User: What is the target, and where is its binding site? These are the sequences.

Target: MSSSHSRRSLGISQYSEQREFDSLFRDFNEMLQFAVREITFTTEAATDLEEAEEQEKLNQLDVIMRDYNDLENRINFQRTALNTLKIKVDAVHKFASIF

Starting binder: DEEEEELEEELEELEEEREELEEETQEAYREFAEAGREFFRSLKSPDSERKRRRFKRAGDRRHEAFEAFFDVRLELNDVIEEIAKVKVRLALAR

Predicted structure:
């Protein structure tokens, strides 16, 4: 991607920036849909627990807690990616505002 | 069992909120994409004071649309986290 510092040079990278953003946004949506399915899977596993032996129940709770921690990590990754996108959008806006 | 019923009701309310925020997030993204297309189209116009003011307004509009999307997307992530916490509590209550 071009590292131009002026409004007039924005034209060279204009389509590249928008396509990169659209692609990244599509990836964010796919990651979000995956996270929602992961939550649903975790709930179904917990709901399917019946009168299992105490050890089996403890093992299933372990799996649920691991899945929850993994979801937290994925959400925090998405938050970081969103902030990175914000920096790029803010930079384009600042250049546009100056000139 | 009363706690379980309360958690199940809370989960249902959160799932409704998640569905609404997903729709709002998709709409905010569409508005950001449209404003972005208008903004980048304005770079092709001949340079004049009227076109410079239009370019600045389009850039402001694109930025405002992104801010709206950013806020709604973060709120959606917060609701997804809360849903996950309630599901864990339900599993522990059973």
């Amino acid at each position: 991607m071009s590292s131009s510092h002026s409004r007039r040079s924005l034209g060279i990278s204009q389509y590249s920036e928008q396509r990169e953003f659209d692609s990244l946004f599509r990836d964010f949506n796919e990651m979000l849909q995956f996270a929602v399915r992961e939550i649903t899977f975790t709930t179904e596993a917990a709901t399917d627990l019946e009168e299992a032996e105490e050890q089996e129940k403890l093992n299933q709770l372990d799996v649920i807690m691991r899945d929850y921690n993994d979801l937290e990590n994925r959400i925090n990754f998405q938050r970081t990616a969103l902030n990175t996108l914000k920096i790029k959008v803010d930079a384009v806006h600042k250049f546009a505002s100056i000139f | 069992d009363e706690e379980e019923e309360e958690l199940e009701e809370e989960l249902e309310e959160l799932e409704e909120e998640r569905e609404e925020l997903e729709e709002e997030t998709q709409e905010a993204y569409r508005e950001f994409a449209e404003a972005g297309r208008e903004f980048f189209r304005s770079l092709k116009s001949p340079d004049s004071e009227r076109k410079r003011r239009r370019f600045k307004r389009a850039g402001d509009r694109r930025h405002e649309a992104f801010e709206a999307f950013f806020d709604v997307r973060l709120e959606l992530n917060d609701v997804i986290e809360e849903i996950a916490k309630v599901k864990v509590r339900l599993a522990l209550a059973r």

Expert: The target is 14296_t:CDS:1, or possibly one domain of it, from the fungal family Gigasporaceae. Its site is a long, mostly helical surface mixing hydrophobic residues, including Phe25, Leu82, Val89 and Ala96, with charged ones such as Glu72, Arg79 and Asp90. The 94-residue minibinder meets it with two helices. All structures and outcomes here are computed, and none is measured.

User: What does F55D/E81N do to the starting binder?

Expert: It brings a large predicted loss and is dropped. Binder Phe55 originally rests against target Ala96, while binder Glu81 forms a salt bridge with target Arg79. Afterwards the complex cannot be modelled reliably. Putting charge at a hydrophobic contact and removing the bridge are both plausible causes.

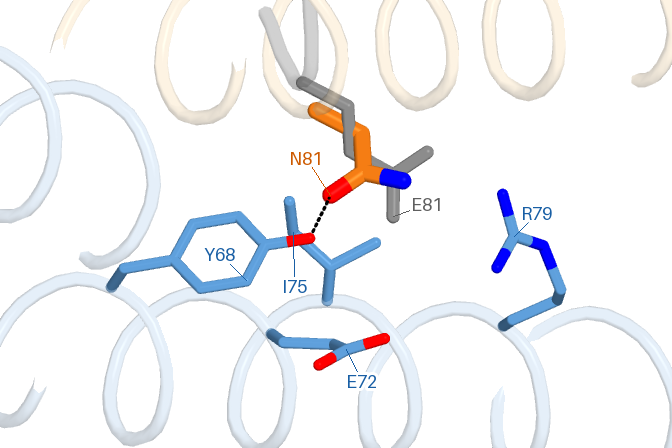
E81N is shown near target Glu72, Ile75 and Arg79, with the old side chain gray, the new one orange and target residues blue. In every panel, a dashed line is a polar contact in that particular model; some don't hold up in repeat predictions, and the text doesn't count them.

User: How about R73Q/E81I?

Expert: The predicted effect is neutral, so the starting binder stays. Binder Gln73 gives up arginine's hydrogen bond to target Asn29 but reaches Gln78. Binder Ile81 still lies against target Glu72 and Ile75, shedding both the Arg79 salt bridge and the repulsion from Glu72, which may cancel out.

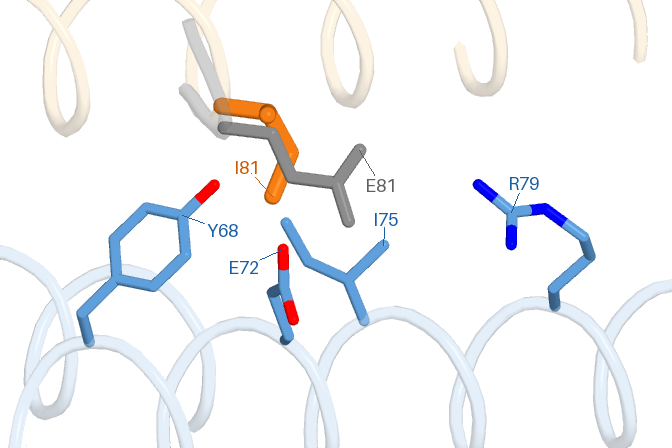
E81I is shown with target Tyr68, Glu72, Ile75 and Arg79.

User: And H63Q/A84G?

Expert: This design outperforms in silico and becomes the best design so far. Like the histidine, binder Gln63 hydrogen-bonds to target Asp90 and touches His93. Binder Gly84 only grazes target Tyr68, which alanine leans on. The binder repositions, and its Glu67 loses a salt bridge to target Lys86. These contacts offer no clear reason for the gain.

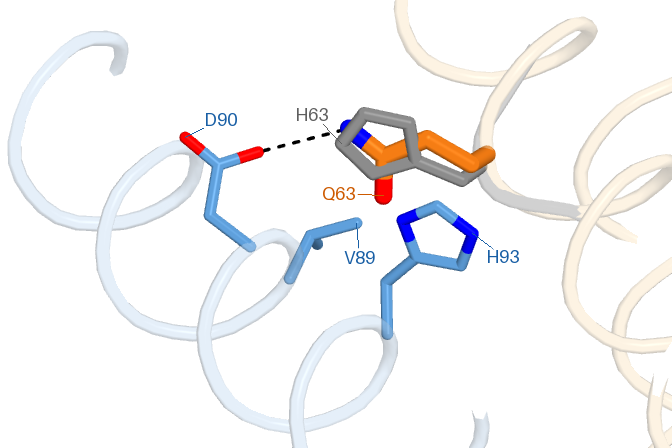
H63Q is overlaid on the new pose beside target Val89, Asp90 and His93.

User: What happens with N77G/V88A on that background?

Expert: The modelled interaction gets weaker, and the pair is discarded. Binder Asn77 and Val88 sit against target Ile75 and Tyr68 respectively, whereas their smaller replacements merely brush the target as the binder shifts. Lost packing may be responsible, and glycine can also destabilize a helix.

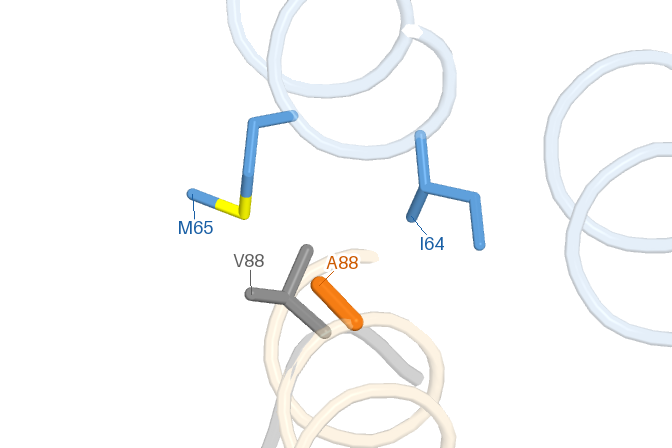
V88A is overlaid on the new pose near target Ile64 and Met65.

User: What about L74M/N77L?

Expert: This is a predicted gain, making it the best design so far, with H63Q/A84G retained. Binder Met74 keeps leucine's contact with target Leu82 and adds Arg79. Binder position 77 moves from target Ile75 to Gln78 as the pose adjusts. Methionine's flexible reach and leucine's preference for helices could each help, but neither substitution is tested alone.

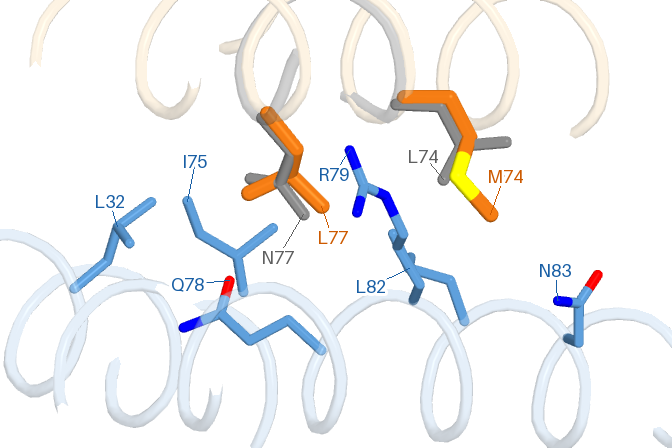
L74M/N77L is overlaid on the new pose with target Ile75, Gln78, Arg79 and Leu82.

User: How does F55E/K85F fare?

Expert: It is predicted to impair binding and is set aside. Binder Glu55 loses phenylalanine's hold on target Ala96, while binder Phe85 meets target Tyr68 just as lysine does. Both designs with an acid at binder position 55 decline, suggesting that this spot favors a nonpolar side chain.

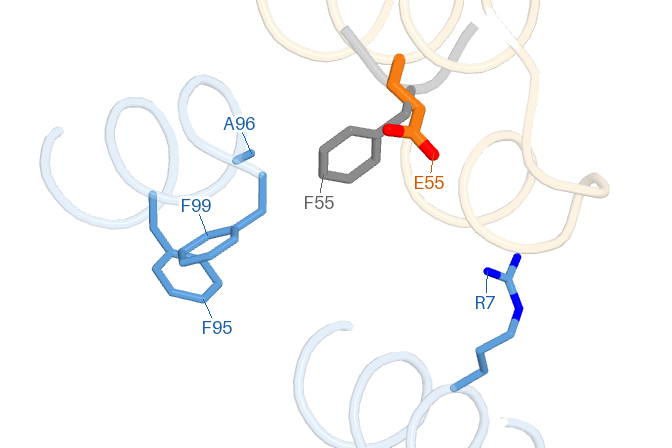
F55E is shown with target Arg7, Phe95, Ala96 and Phe99.

User: And F32P/F66M?

Expert: The predicted effect is negative, so neither substitution stays. Binder Phe66 spans target Leu85, Lys86 and Val89; methionine keeps only Val89 and picks up Phe21. Binder Pro32 also meets target Phe21, replacing a ring that is only lightly engaged. Proline may distort the first helix, and methionine may fill the site less well.

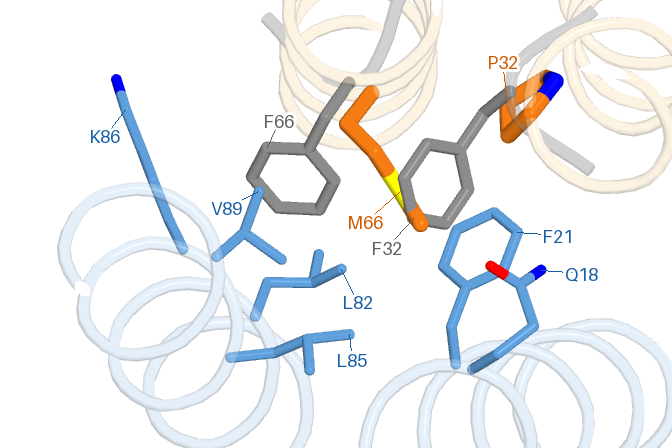
F32P/F66M is shown with target Phe21, Leu85, Lys86 and Val89.

User: What does F70I/E81D give?

Expert: It underperforms in silico and is dropped. Binder Phe70 covers target Leu82, Asn83 and Lys86, but isoleucine reaches only Leu82. Binder Asp81 preserves the salt bridge to target Arg79, yet loses its packing against Glu72 while staying near that negative charge. Either shorter side chain could account for the loss.

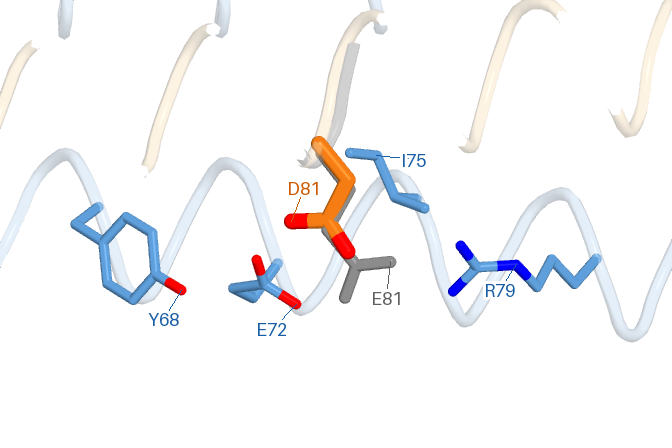
E81D is shown beside target Glu72, Ile75 and Arg79.

User: How about K87H/A91L?

Expert: Predicted binding is essentially unchanged, and the pair is not kept. Where binder Lys87 simply touches target Thr43, histidine hydrogen-bonds to Thr40 and Thr43 and reaches Ile39. Binder Leu91 extends alanine's contact with target Ile64 to Ala46, Gln60 and Leu61. A broader interface does not guarantee a predicted gain.

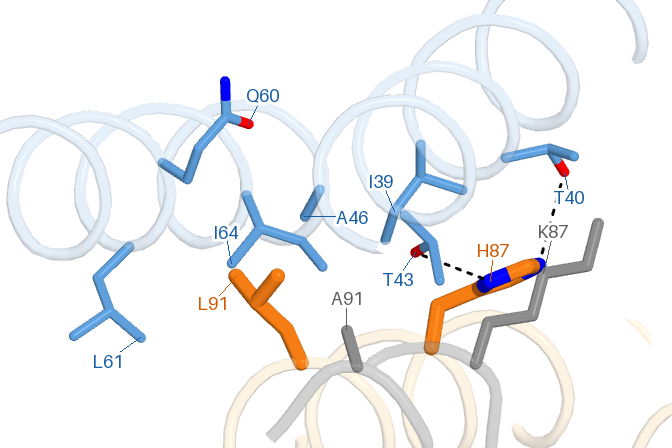
K87H/A91L is shown with target Thr40, Thr43, Leu61 and Ile64.

User: What comes of L77F/R94K?

Expert: A predicted loss rules it out. Binder Phe77 adds target Ile75 and Arg79 to leucine's Gln78 contact, but binder Lys94 loses arginine's contact with target Thr47. Binder Phe69 also leaves target Leu82, so the bulkier ring may disturb nearby packing.

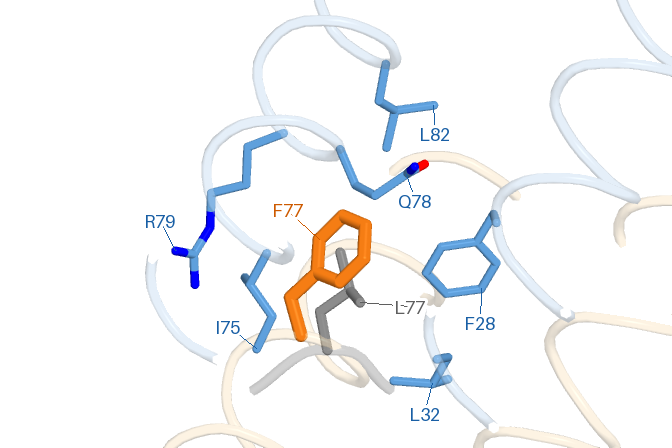
L77F is shown with target Ile75, Gln78, Arg79 and Leu82.

User: And F66I/R73Q?

Expert: The modelled interaction gets much weaker, and the design is discarded. Binder Ile66 retains target Val89 but loses Leu85 and Lys86. Binder Gln73 stays against target Leu82 without arginine's hydrogen bonds to Asn29 and Gln78. Since R73Q appears earlier in a neutral design, F66I is the likelier cause, although the background and partner substitution differ.

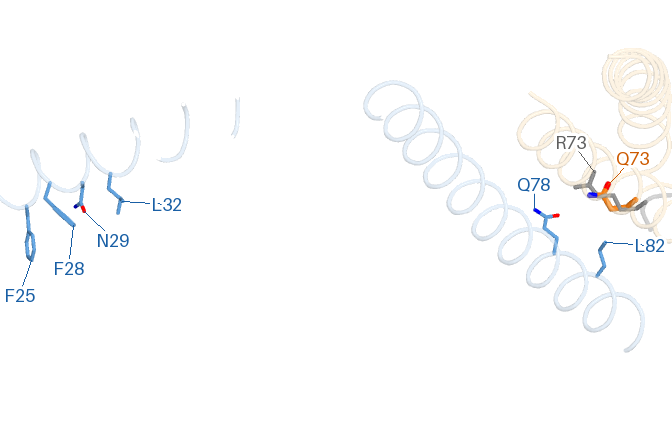
R73Q is shown with target Asn29, Gln78 and Leu82.

User: What about Q26M/R52L?

Expert: It performs about equally in silico and is not adopted. Binder Met26 reaches target Phe25, where glutamine has no lasting contact. Binder Leu52 settles against target Phe99, which arginine only skims. These hydrophobic additions may be too peripheral to matter.

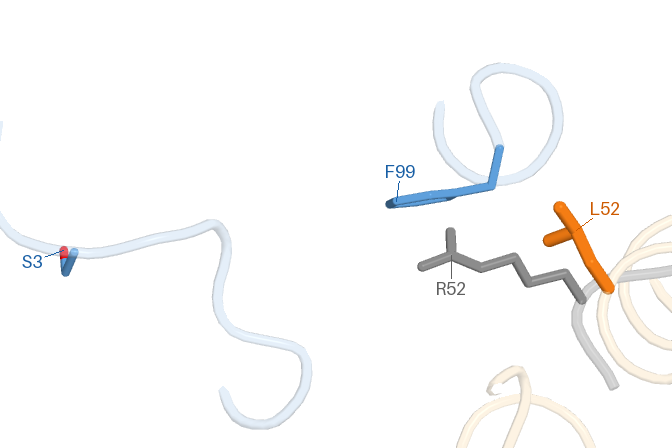
R52L is shown with target Ser3 and Phe99.

User: How does Y29H/R94S compare?

Expert: The predicted effect is negligible, so the best design so far stands. Binder His29 loses tyrosine's contact with target Phe25 and its hydrogen bond to the Asp22 backbone. Binder Ser94 trades arginine's contact with target Thr47 for a backbone hydrogen bond with Lys57. Neither original side chain appears essential.

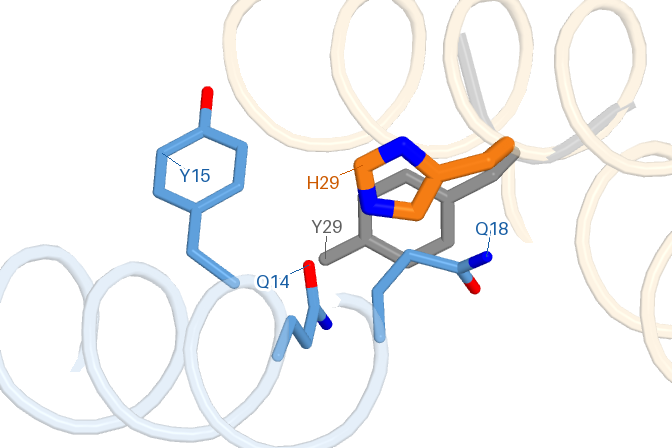
Y29H is overlaid on the new pose near target Gln14, Tyr15 and Gln18.

User: And F40M/K56R?

Expert: There is no clear predicted gain or loss, and neither is kept. Binder Met40 loses phenylalanine's contacts with target Gln14 and Gln18. Binder Arg56 touches target Phe99 and hydrogen-bonds to its backbone, whereas lysine only grazes Ser97. That may offset the loss, which extends to contacts with target Phe25.

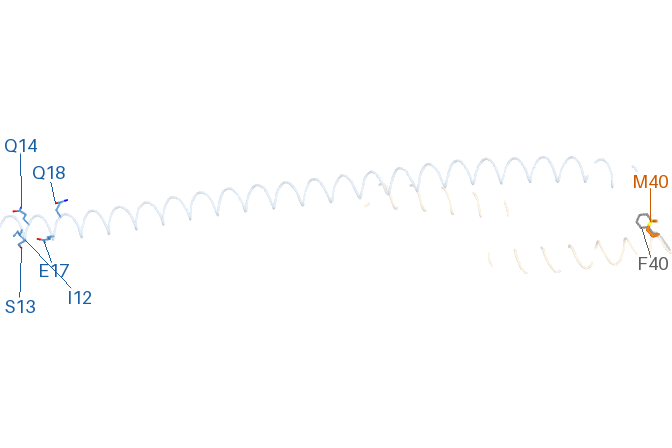
F40M is shown with target Gln14, Glu17 and Gln18.

User: What does Q26R/A33L do?

Expert: The modelled interaction holds level, and the pair is left out. Binder position 26 stays disengaged, and binder Leu33 loses alanine's faint contact with target Asp22. Binder Tyr29 and Phe69 leave target Phe25, apparently at little cost.

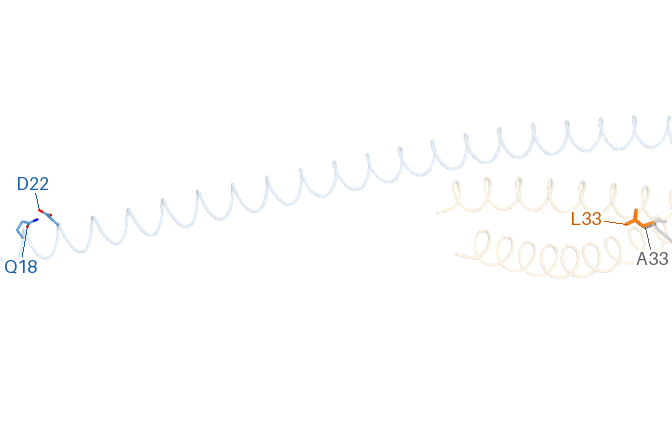
A33L is shown near target Gln18 and Asp22.

User: How about Q26S/G59R?

Expert: Predicted binding hardly moves, so these are not retained. Binder Ser26, like glutamine, finds no stable partner. Binder Gly59 only skims target His93, whereas arginine lies along His93, Ala96 and Ser97 and hydrogen-bonds to the Ala96 backbone. Binder Asp60 loses its hydrogen bond to target His93, possibly cancelling the benefit.

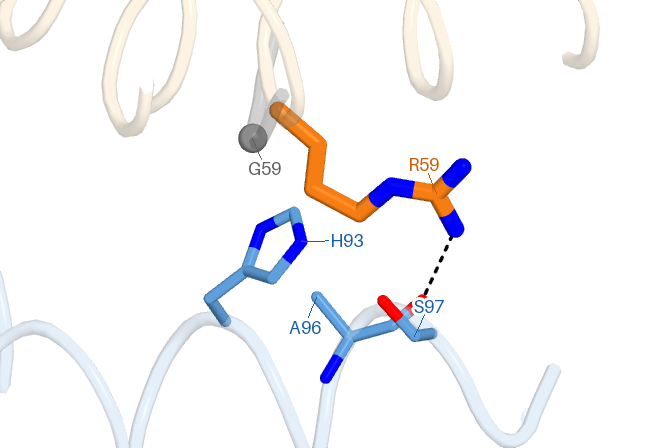
G59R is shown with target His93, Ala96 and Ser97.

User: And F32Y/F55I?

Expert: The predicted effect is neutral, and the pair is not carried forward. Despite a change in pose, binder Tyr32 remains only lightly in touch with target Val89, and binder Ile55 preserves phenylalanine's contact with target Ala96. This suggests that nonpolar character matters more at binder position 55 than an aromatic ring.

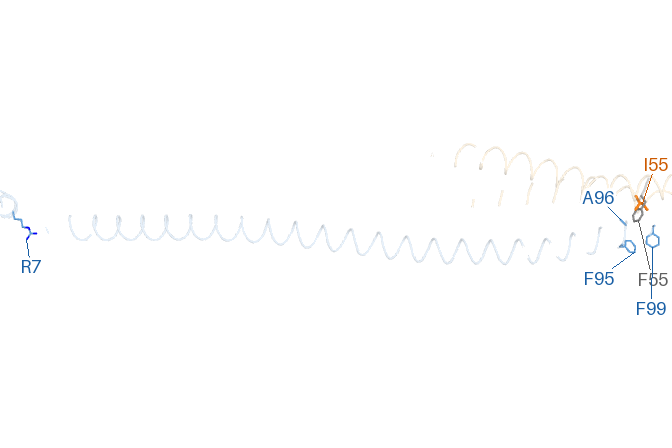
F55I is shown with target Arg7, Phe95, Ala96 and Phe99.

User: Which design is best overall?

Expert: The one carrying H63Q/L74M/N77L/A84G, a large predicted gain over the start, with a confidently modelled interface.

Final binder: DEEEEELEEELEELEEEREELEEETQEAYREFAEAGREFFRSLKSPDSERKRRRFKRAGDRRQEAFEAFFDVRMELLDVIEEIGKVKVRLALAR

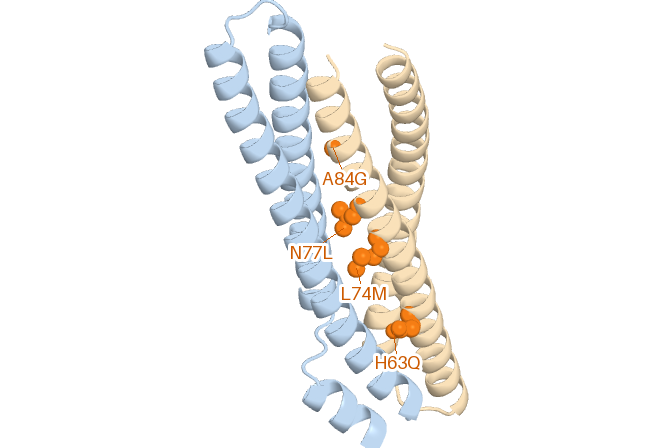
The final complex shows the target in pale blue and the binder in pale orange, with side chains that differ from the start as orange spheres.

User: So what does this target want from a binder?

Expert: The predictions favor large hydrophobic side chains along the binder's second helix: Phe66 against target Leu85, Lys86 and Val89, Phe70 against Leu82 and Asn83, and a nonpolar residue at binder position 55 against target Ala96. Binder Met74 with Leu77 suits the stretch from target Gln78 to Leu82, and binder Gln63 with Gly84 is also favored as a pair.

Polar support comes from binder Gln63 bonding to target Asp90, binder Arg73 to target Asn29 and Gln78, and binder Asp78 and Glu81 to target Arg79, though Arg73 and Glu81 appear jointly replaceable.

The predictions discourage acids at binder position 55, smaller residues at 66 or 70, proline at 32, glycine or phenylalanine at 77, and alanine at 88. Each warning is an inference from paired substitutions. Extra contacts at the edges of the site bring little predicted benefit.